Designing a nanobody against phosphoglycolate phosphatase

The target is a phosphoglycolate phosphatase from the bacterial family Sphingomonadaceae. The site spans several helices and neighbouring loops, where aromatic and aliphatic side chains lie among charged ones. Every structure and outcome here comes from a computer prediction, and no binding has been measured.

Target sequence: MRRRFSRVIVFDLDDTLYLERDYVFSGFKAVGRWAAAALGVSGLGQVMRNRFDAGCRTKIFDDSLRDLGIDAQPATIARMLATYRQHRPEIGLAPDAERFLASRDAATAFAVITDGFLDAQRRKIRALGLYGRGIHMGICTDKWGRDCWKPNPRAFEHVEQLFGRSGGALTYVADNPSKDFTAPRSLGWNTVQIVRPGRIHDYAHRQMVPADRIIETMEQF

Starting nanobody: QVQLVETGGGLVQAGGSLRLSCVASGGTRIIYEMGWFRQAPGKERDFVAGISLFSGRTYYQDSVKGRFTISRDNAKNTVYLQMNSLKPEDTAVYYCKAYLISPVFADLEEDVWGRGTLVTVSS

Predicted structure:
Amino acid sequence: MRRRFSRVIVFDLDDTLYLERDYVFSGFKAVGRWAAAALGVSGLGQVMRNRFDAGCRTKIFDDSLRDLGIDAQPATIARMLATYRQHRPEIGLAPDAERFLASRDAATAFAVITDGFLDAQRRKIRALGLYGRGIHMGICTDKWGRDCWKPNPRAFEHVEQLFGRSGGALTYVADNPSKDFTAPRSLGWNTVQIVRPGRIHDYAHRQMVPADRIIETMEQF
Amino acid sequence: QVQLVETGGGLVQAGGSLRLSCVASGGTRIIYEMGWFRQAPGKERDFVAGISLFSGRTYYQDSVKGRFTISRDNAKNTVYLQMNSLKPEDTAVYYCKAYLISPVFADLEEDVWGRGTLVTVSS
């Protein structure tokens, strides 16, 4: 027996349903605990956070080891990366997103389309408890490889097939106008950009495809 | 700064084989995935094959599945494209691409392209 929904609301994950900086800090904490146990190094997690707070976005692992007088050997960087990507995220939904998911009516389906490393994004979905909060599916685009990340339409077409809906019956809610709205707009979906206070990224210098609407919280949906 | 150099292009008759190589240098430890793209005259640059440098997963465009094989040699910082059963429609400039990774962010990355190597398949 096939359940039918009159509309489908699809969400991005990072800086849409929760603050990505919380994932970053969760990962820094995990790497710091690993460093204390494996290298006898205290304080690495805090050093990485200090560099992030100062605006650093590249070479954070390398530079943080250097701050502590530790040689940034490739093997050490590889283990820090693996620890970061495999850690159990200590993250929670934004309160407005939590309330929005709880308010779903029987005619509406929820889904997720998210880019990023496959296993990391799957861990985020689990840590946020999204299936227990009523999402019908989580689609991590990386399951088809990097070429299928947004703006590639494959994940959006997949959602259309699975729900038997197209065009104006679907909405994509996301944060990144440089990649997120190209595909859903081309398919006739409704598009909503969420600009969360505390978001990591600034897209002002990029060519953008705008959403139909801009909101700051899901209460404005 | 990451640099990519492609080799192995050339002229080959239909049904033949070529092996392309892409050597990465200049801080290669942050490369997430490498791949091959191709551009025929008057066409857009198209994905051909990719390989994740962390998982080893491989990805292929449907038109090349079973004919092309992507592989890697991490010790040499090299990715290969073995192209078998070549057809005139495979004629293109083949570009190596690397996706550089942010250690901490899901979608913050840089792309690096090689200069390309010409493959011509004659009928």
């Amino acid at each position: 027996m096939r359940r039918r929904f009159s509309r489908v609301i699809v969400f991005d994950l990072d800086d849409t349903l929760y603050l990505e900086r919380d994932y970053v800090f969760s990962g820094f904490k995990a790497v710091g605990r690993w460093a204390a146990a494996a290298l006898g190094v205290s304080g690495l997690g805090q050093v990485m956070r200090n560099r992030f707070d100062a605006g650093c976005r590249t070479k954070i692992f390398d530079d943080s080891l250097r701050d502590l007088g530790i040689d940034a050997q490739p093997a050490t960087i590889a283990r820090m990366l693996a620890t970061y990507r495999q850690h159990r995220p200590e993250i929670g939904l934004a309160p407005d997103a939590e309330r929005f998911l709880a308010s779903r009516d029987a005619a509406t389906a929820f889904a997720v389309i998210t880019d990023g490393f496959l296993d990391a994004q799957r861990r985020k979905i689990r840590a946020l408890g999204l299936y227990g909060r009523g999402i019908h599916m989580g689609i991590c685009t990386d399951k088809w490889g990097r070429d299928c990340w947004k703006p590639n339409p494959r994940a959006f077409e997949h959602v259309e097939q699975l729900f038997g809906r197209s065009g104006g019956a679907l909405t994509y809610v996301a944060d990144n106008p440089s990649k997120d709205f190209t595909a859903p707009r081309s398919l006739g979906w409704n598009t909503v950009q969420i600009v969360r206070p505390g978001r990591i990224h600034d897209y002002a210098h990029r060519q953008m495809v705008p959403a139909d609407r801009i909101i700051e919280t899901m209460e404005q949906f | 700064q990451v640099q990519l150099v492609e080799t192995g292009g050339g002229l080959v008759q239909a049904g033949g084989s070529l092996r392309l190589s892409c050597v990465a240098s200049g801080g290669t430890r942050i490369i997430y995935e490498m791949g091959w793209f191709r551009q025929a005259p008057g066409k857009e640059r198209d994905f051909v094959a990719g390989i994740s440098l962390f998982s080893g997963r491989t990805y292929y465009q449907d038109s090349v599945k079973g004919r092309f094989t992507i592989s890697r040699d991490n010790a040499k910082n090299t990715v290969y494209l073995q192209m078998n059963s070549l057809k005139p429609e495979d004629t293109a400039v083949y570009y190596c691409k690397a996706y550089l990774i942010s250690p901490v962010f899901a979608d913050l990355e840089e792309d690096v392209w090689g200069r390309g190597t010409l493959v011509t398949v004659s009928s």

The nanobody begins with all three binding loops, CDR1 to CDR3, touching the target. CDR3 reaches hydrophobic target residues such as Phe28, Phe61 and Ile200, while CDR1, CDR2 and the framework gather around the target stretch from Asp142 to Trp149. Residues are numbered sequentially along each chain, not by an antibody scheme. All mutations are in the binder, and each step is made on, and compared with, the best design so far.

1. What happens with F54Y in CDR2 and L108M in CDR3, given that binder Phe54 only grazes target Arg85 and binder Leu108 has no lasting contact? Predicted binding is essentially unchanged, and neither mutation is kept. Tyr54 rests against target Arg85, while Met108 finds no steady partner. Binder Pro103 gains target Leu81, but binder Val104 loses its packing against target Phe61 and Tyr84, so gains and losses may cancel.

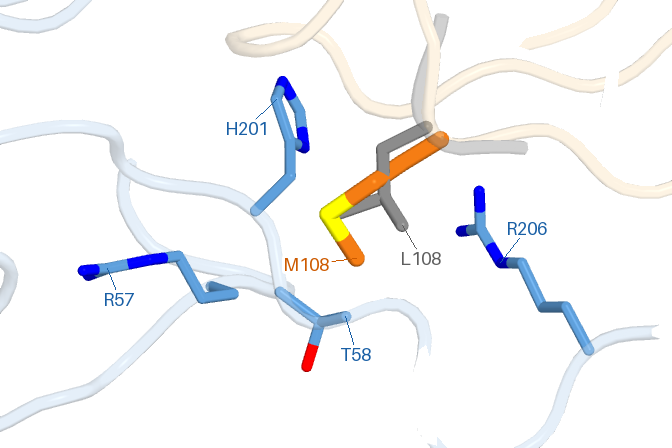
L108M near target Arg57, Thr58, His201 and Arg206, with the old side chain gray, the new one orange and target residues blue. Each close-up shows one of several predicted models, with close polar atoms joined by dashes; the text goes by what most predictions agree on, which may be fewer bonds.

2. How does CDR3 respond to F105L, L108M and E109T? Binder Phe105 lies against target Val24, Phe52, Arg57, Ile200 and His201, while the other two residues have no stable contacts. Predicted binding is improved, and all three mutations are carried forward. Leu105 retains only target Phe52 and Ile200, Met108 stays free, and Thr109 hydrogen bonds to target Arg146 and touches Trp149. The new hydrogen bond or the trimmer side chain at 105 could be helping, but their effects cannot be separated.

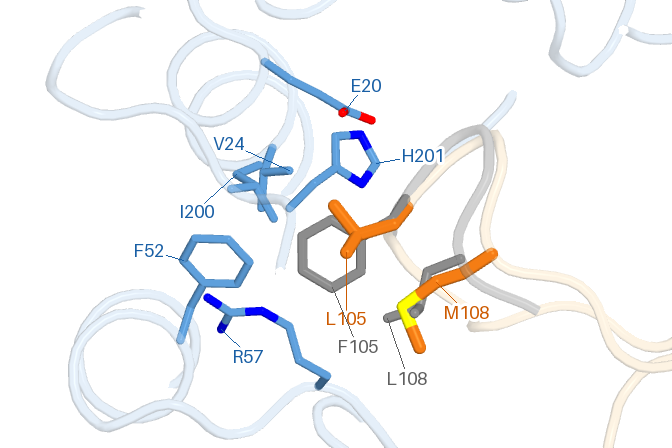
F105L and L108M with target Glu20, Val24, Phe52, Arg57, Ile200 and His201.

3. What follows from F54D in CDR2 with Y99D and I101W in CDR3? At this point binder Phe54 and Ile101 both touch target Arg85 and Phe117, and binder Tyr99 leans on target Arg146. Predicted affinity is far lower, and the set is dropped. No reliable placement of the binder emerges, so there are no new contacts to read. Aspartates might seem suited to nearby arginines, but they lack a ring's broad packing surface, and tryptophan may be too bulky.

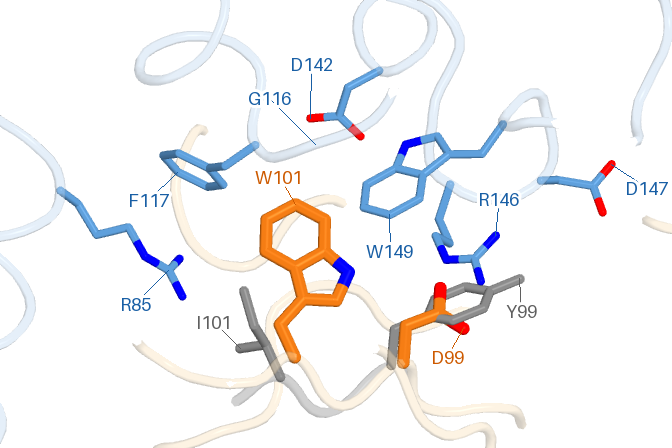
I101W and Y99D with target residues including Arg85, Phe117, Arg146 and Trp149.

4. What does P103A do in CDR3, where the proline sits against target Phe61? Predicted affinity is higher, and alanine stays. Ala103 merely brushes target Arg57, Thr58 and Leu81, so direct contacts do not explain the gain. Proline restricts the backbone, and removing it may let the loop settle more comfortably.

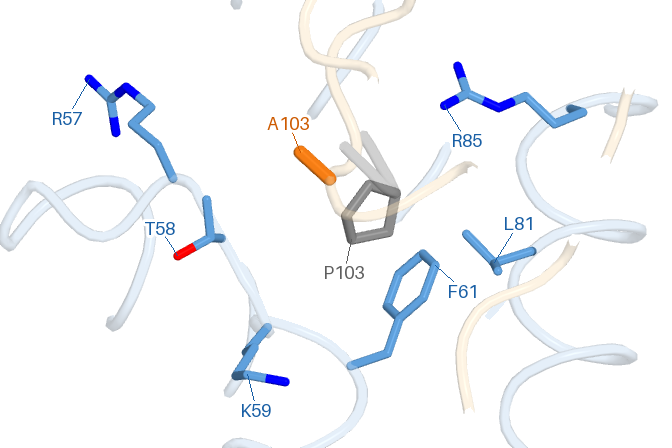
P103A with target residues including Arg57, Thr58, Phe61 and Leu81.

5. Binder Thr109 in CDR3 now only skims target Arg146, so what comes of T109D? Predicted binding is reduced, and threonine remains. Asp109 forms no salt bridge with that arginine and just grazes target Phe117, although binder Ala106 picks up target Trp149. An acid without a partner may be costly here, which would also fit the gain in step 2, when glutamate left this position.

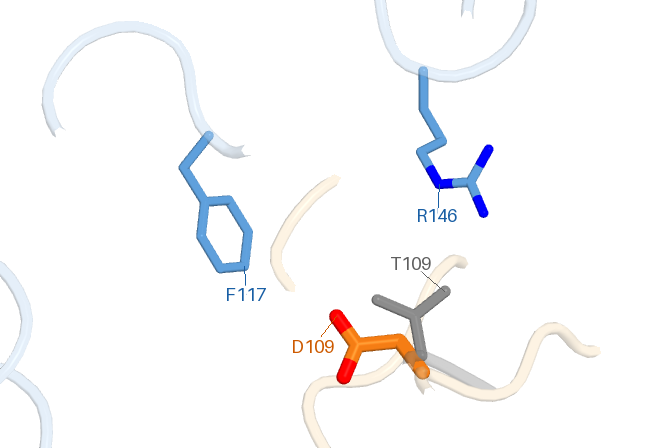
T109D with target Phe117 and Arg146.

6. How does the design fare with Y59H in CDR2 plus S102G and V104T in CDR3? Binder Tyr59 covers target Trp144 and Gly145, and binder Ser102 lightly touches target Thr58 and Lys59. Binder Val104 nestles among target Phe28, Phe61 and Tyr84, with a backbone hydrogen bond to the last. Predicted binding is sharply reduced, and none is kept. His59 preserves the old contacts, Gly102 has none, and Thr104 meets target Thr58 instead of the rings. Binder Phe47 also loses target Asp147, and binder Met108 loses target Arg57. A polar hydroxyl may suit the aromatic cluster poorly, though the other mutations could contribute.

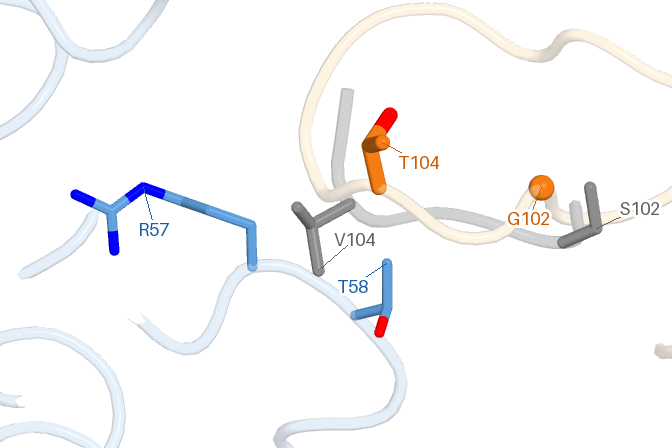
V104T and S102G with target Arg57 and Thr58, the old binder laid onto the new pose.

7. What is the effect of L105Y in CDR3, where leucine currently touches target Glu20 and Ile200? The result is much lower predicted affinity, so leucine stays. Tyr105 reaches target Phe52, Arg57, Ile200 and His201 and hydrogen bonds to that arginine. Elsewhere, binder Arg29 and Asp107 gain target Asp62 and Asp115 respectively, but binder Val104 loses target Phe61 and binder Met108 loses target Arg57. The ring may win its contacts by displacing its neighbours.

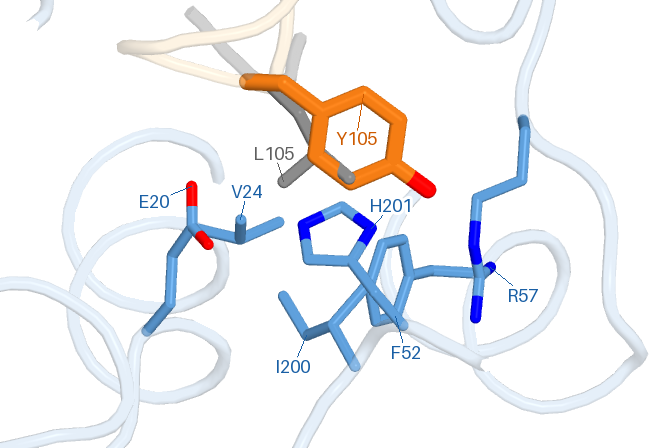
L105Y with target Glu20, Val24, Phe52, Arg57, Ile200 and His201.

8. In CDR1, binder Thr28 rests on target Pro74, so what does T28Y bring? Predicted affinity is lower, and the mutation is set aside. Tyr28 makes no lasting contact, which suggests that the long aromatic side chain cannot use the spot that the compact threonine occupies.

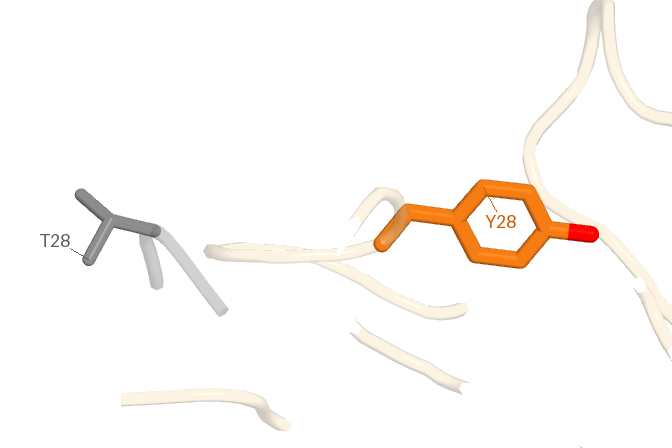
T28Y, with the old binder laid onto the new pose and no target residue near enough to draw.

9. What if CDR1 takes T28L, I30L and E33D together? Binder Thr28 touches target Pro74, and binder Ile30 touches target Ala78 and Leu81. Binder Glu33 lies along target Arg146 and hydrogen bonds to its backbone, close to the like-charged target Asp142. Predicted binding is greatly reduced, and all three are discarded. Neither leucine holds a contact. Asp33 still touches the arginine and remains near the target acid, but the hydrogen bond is gone, perhaps because aspartate is one carbon shorter. Any of these losses could matter.

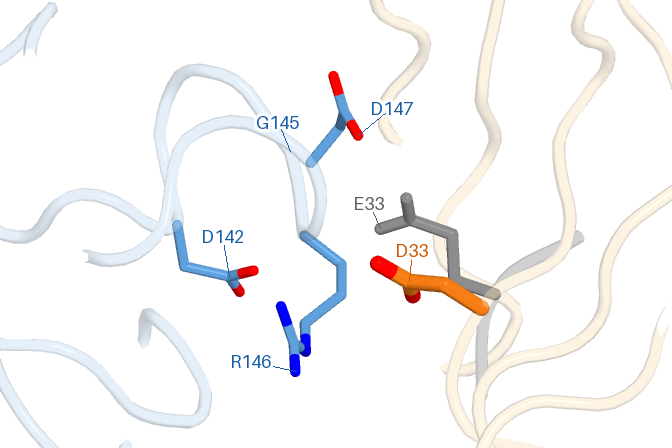
E33D with target Asp142, Gly145, Arg146 and Asp147.

10. What about one mutation in each loop, Y32A, R57K and Y99F? Binder Tyr32 meets target Phe117, binder Arg57 touches target Leu118 near the like-charged target Arg122, and binder Tyr99 lies against target Arg146. Predicted affinity comes out far lower, and the best design so far stands. Ala32 and Lys57 lose hold of the target, Phe99 keeps its packing, and binder Glu33 loses its hydrogen bond. Removing the ring at 32 is a plausible cause, but this step does not isolate it.

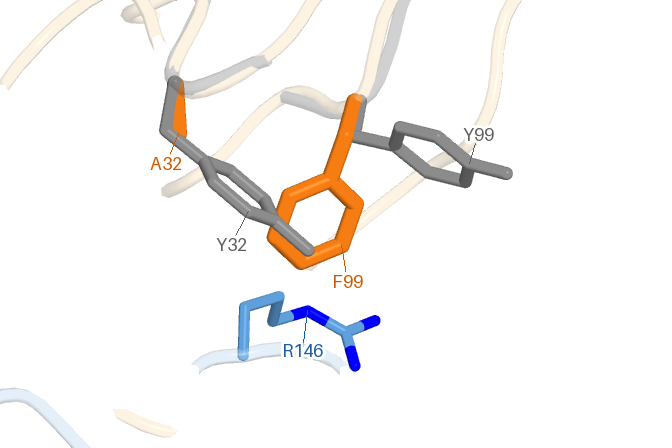
Y32A and Y99F with target Arg146, the old binder laid onto the new pose.

11. How do A106Y and M108W play out in CDR3, where the alanine touches target Phe117 and the methionine touches target Arg57? Predicted binding is greatly improved, and both are carried forward. Tyr106 fits against target Tyr84, Arg85 and Phe117, and its backbone hydrogen bonds to that of Phe117. Trp108 lies against target Arg206. Binder Phe54 gains target Phe117, and binder Arg57 forms a salt bridge with target Asp119. Binder Asp107, however, loses its salt bridge to target Lys179 and comes near target Asp14. Rings pack well against both other rings and arginine's flat charged group, which may explain the pair's gain.

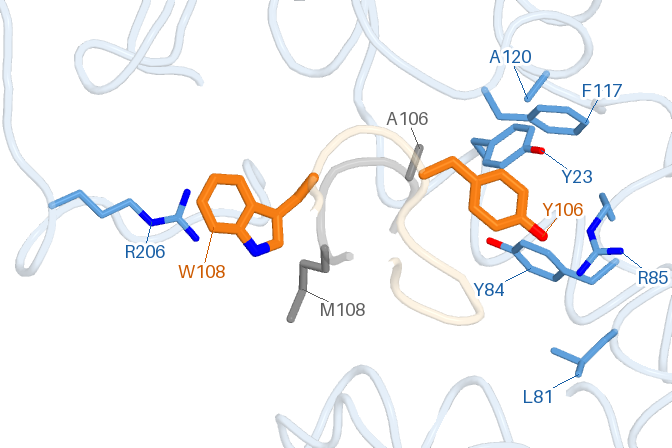
A106Y and M108W with target residues including Tyr84, Arg85, Phe117 and Arg206.

12. What results from F54N in CDR2 with Y99F and D107K in CDR3? Binder Phe54 touches target Arg85 and Phe117, and binder Tyr99 touches target Arg146. Binder Asp107 sits near the target acids Asp14 and Glu20, with a backbone hydrogen bond to target Lys179. Predicted affinity is much lower, and nothing is adopted. The complex is too uncertain to yield contacts. Lysine could complement the acids but might repel target Lys179, and losing the ring at 54 may be costly too.

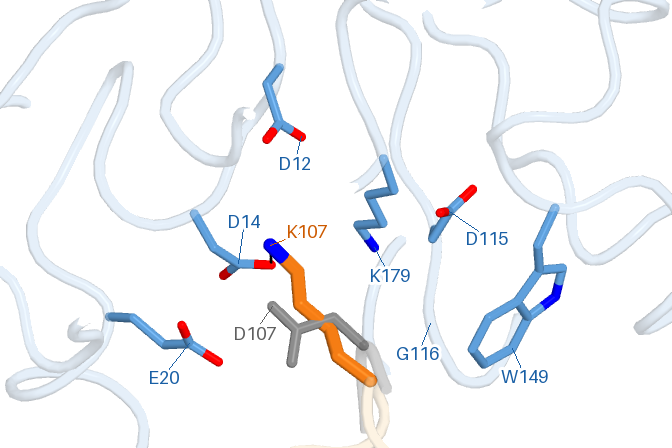
D107K with target residues including Asp14, Glu20, Asp115 and Lys179.

13. What does Y32W do in CDR1, where tyrosine touches target Phe117, Asp142 and Trp149 and hydrogen bonds to the aspartate? Predicted binding is strongly reduced, so tyrosine stays. Trp32 keeps those neighbours and adds target Arg146, which binder Thr109 also packs against, and binder Arg29 gains a salt bridge to target Asp62. Yet the hydrogen bond to target Asp142 disappears. Tyrosine's hydroxyl and size seem to be worth more than the extra packing.

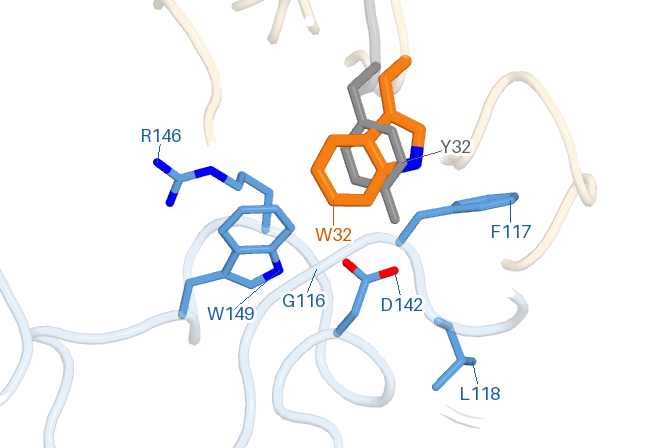
Y32W with target residues including Phe117, Asp142, Arg146 and Trp149.

14. Where do E33K in CDR1 and L105E in CDR3 lead? Binder Glu33 still packs and hydrogen bonds with target Arg146 near target Asp142, and binder Leu105 touches target Glu20 and Ile200. Predicted affinity is far lower, and both are dropped. With no dependable pose, any reason is tentative: lysine may forfeit the hydrogen bond, and glutamate would put a negative charge beside an acid and a hydrophobic side chain.

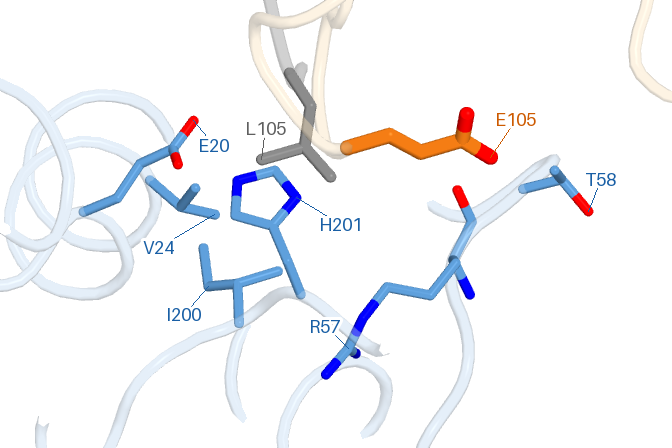
L105E with target residues including Glu20, Val24, Arg57 and Ile200.

The best design overall comes from step 11. It differs from the start by P103A, F105L, A106Y, L108W and E109T, all in CDR3. Its predicted affinity is far higher than the starting nanobody's, and its interface is modelled with confidence.

Final nanobody: QVQLVETGGGLVQAGGSLRLSCVASGGTRIIYEMGWFRQAPGKERDFVAGISLFSGRTYYQDSVKGRFTISRDNAKNTVYLQMNSLKPEDTAVYYCKAYLISAVLYDWTEDVWGRGTLVTVSS

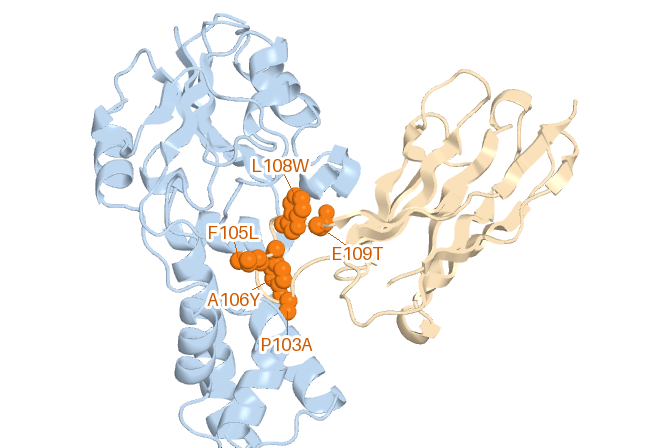
The final complex, with the target pale blue, the binder pale orange and the side chains that differ from the start as orange spheres.

Against this target, the predictions favor a CDR3 that combines compact side chains with well-placed rings. That means alanine rather than proline at 103, valine at 104 among target Phe28, Phe61 and Tyr84, and leucine at 105 beside target Ile200. Tyrosine at 106 and tryptophan at 108, tested only together, reach target Phe117 and Arg206 respectively, and neutral threonine at 109 meets target Arg146.

They also favor keeping binder Tyr32 for its hydrogen bond to target Asp142. Binder Ile30, Glu33, Phe54, Arg57, Tyr59, Tyr99 and Asp107 look worth preserving too, though the evidence for them, as for Val104, comes from combined mutations. Framework Phe37 and Phe47 of the binder, both untested, rest against target Asp147. The predictions disfavor tyrosine at 28 or 105, tryptophan at 32 and aspartate at 109, and they give no support to adding a charge simply because an opposite one lies nearby.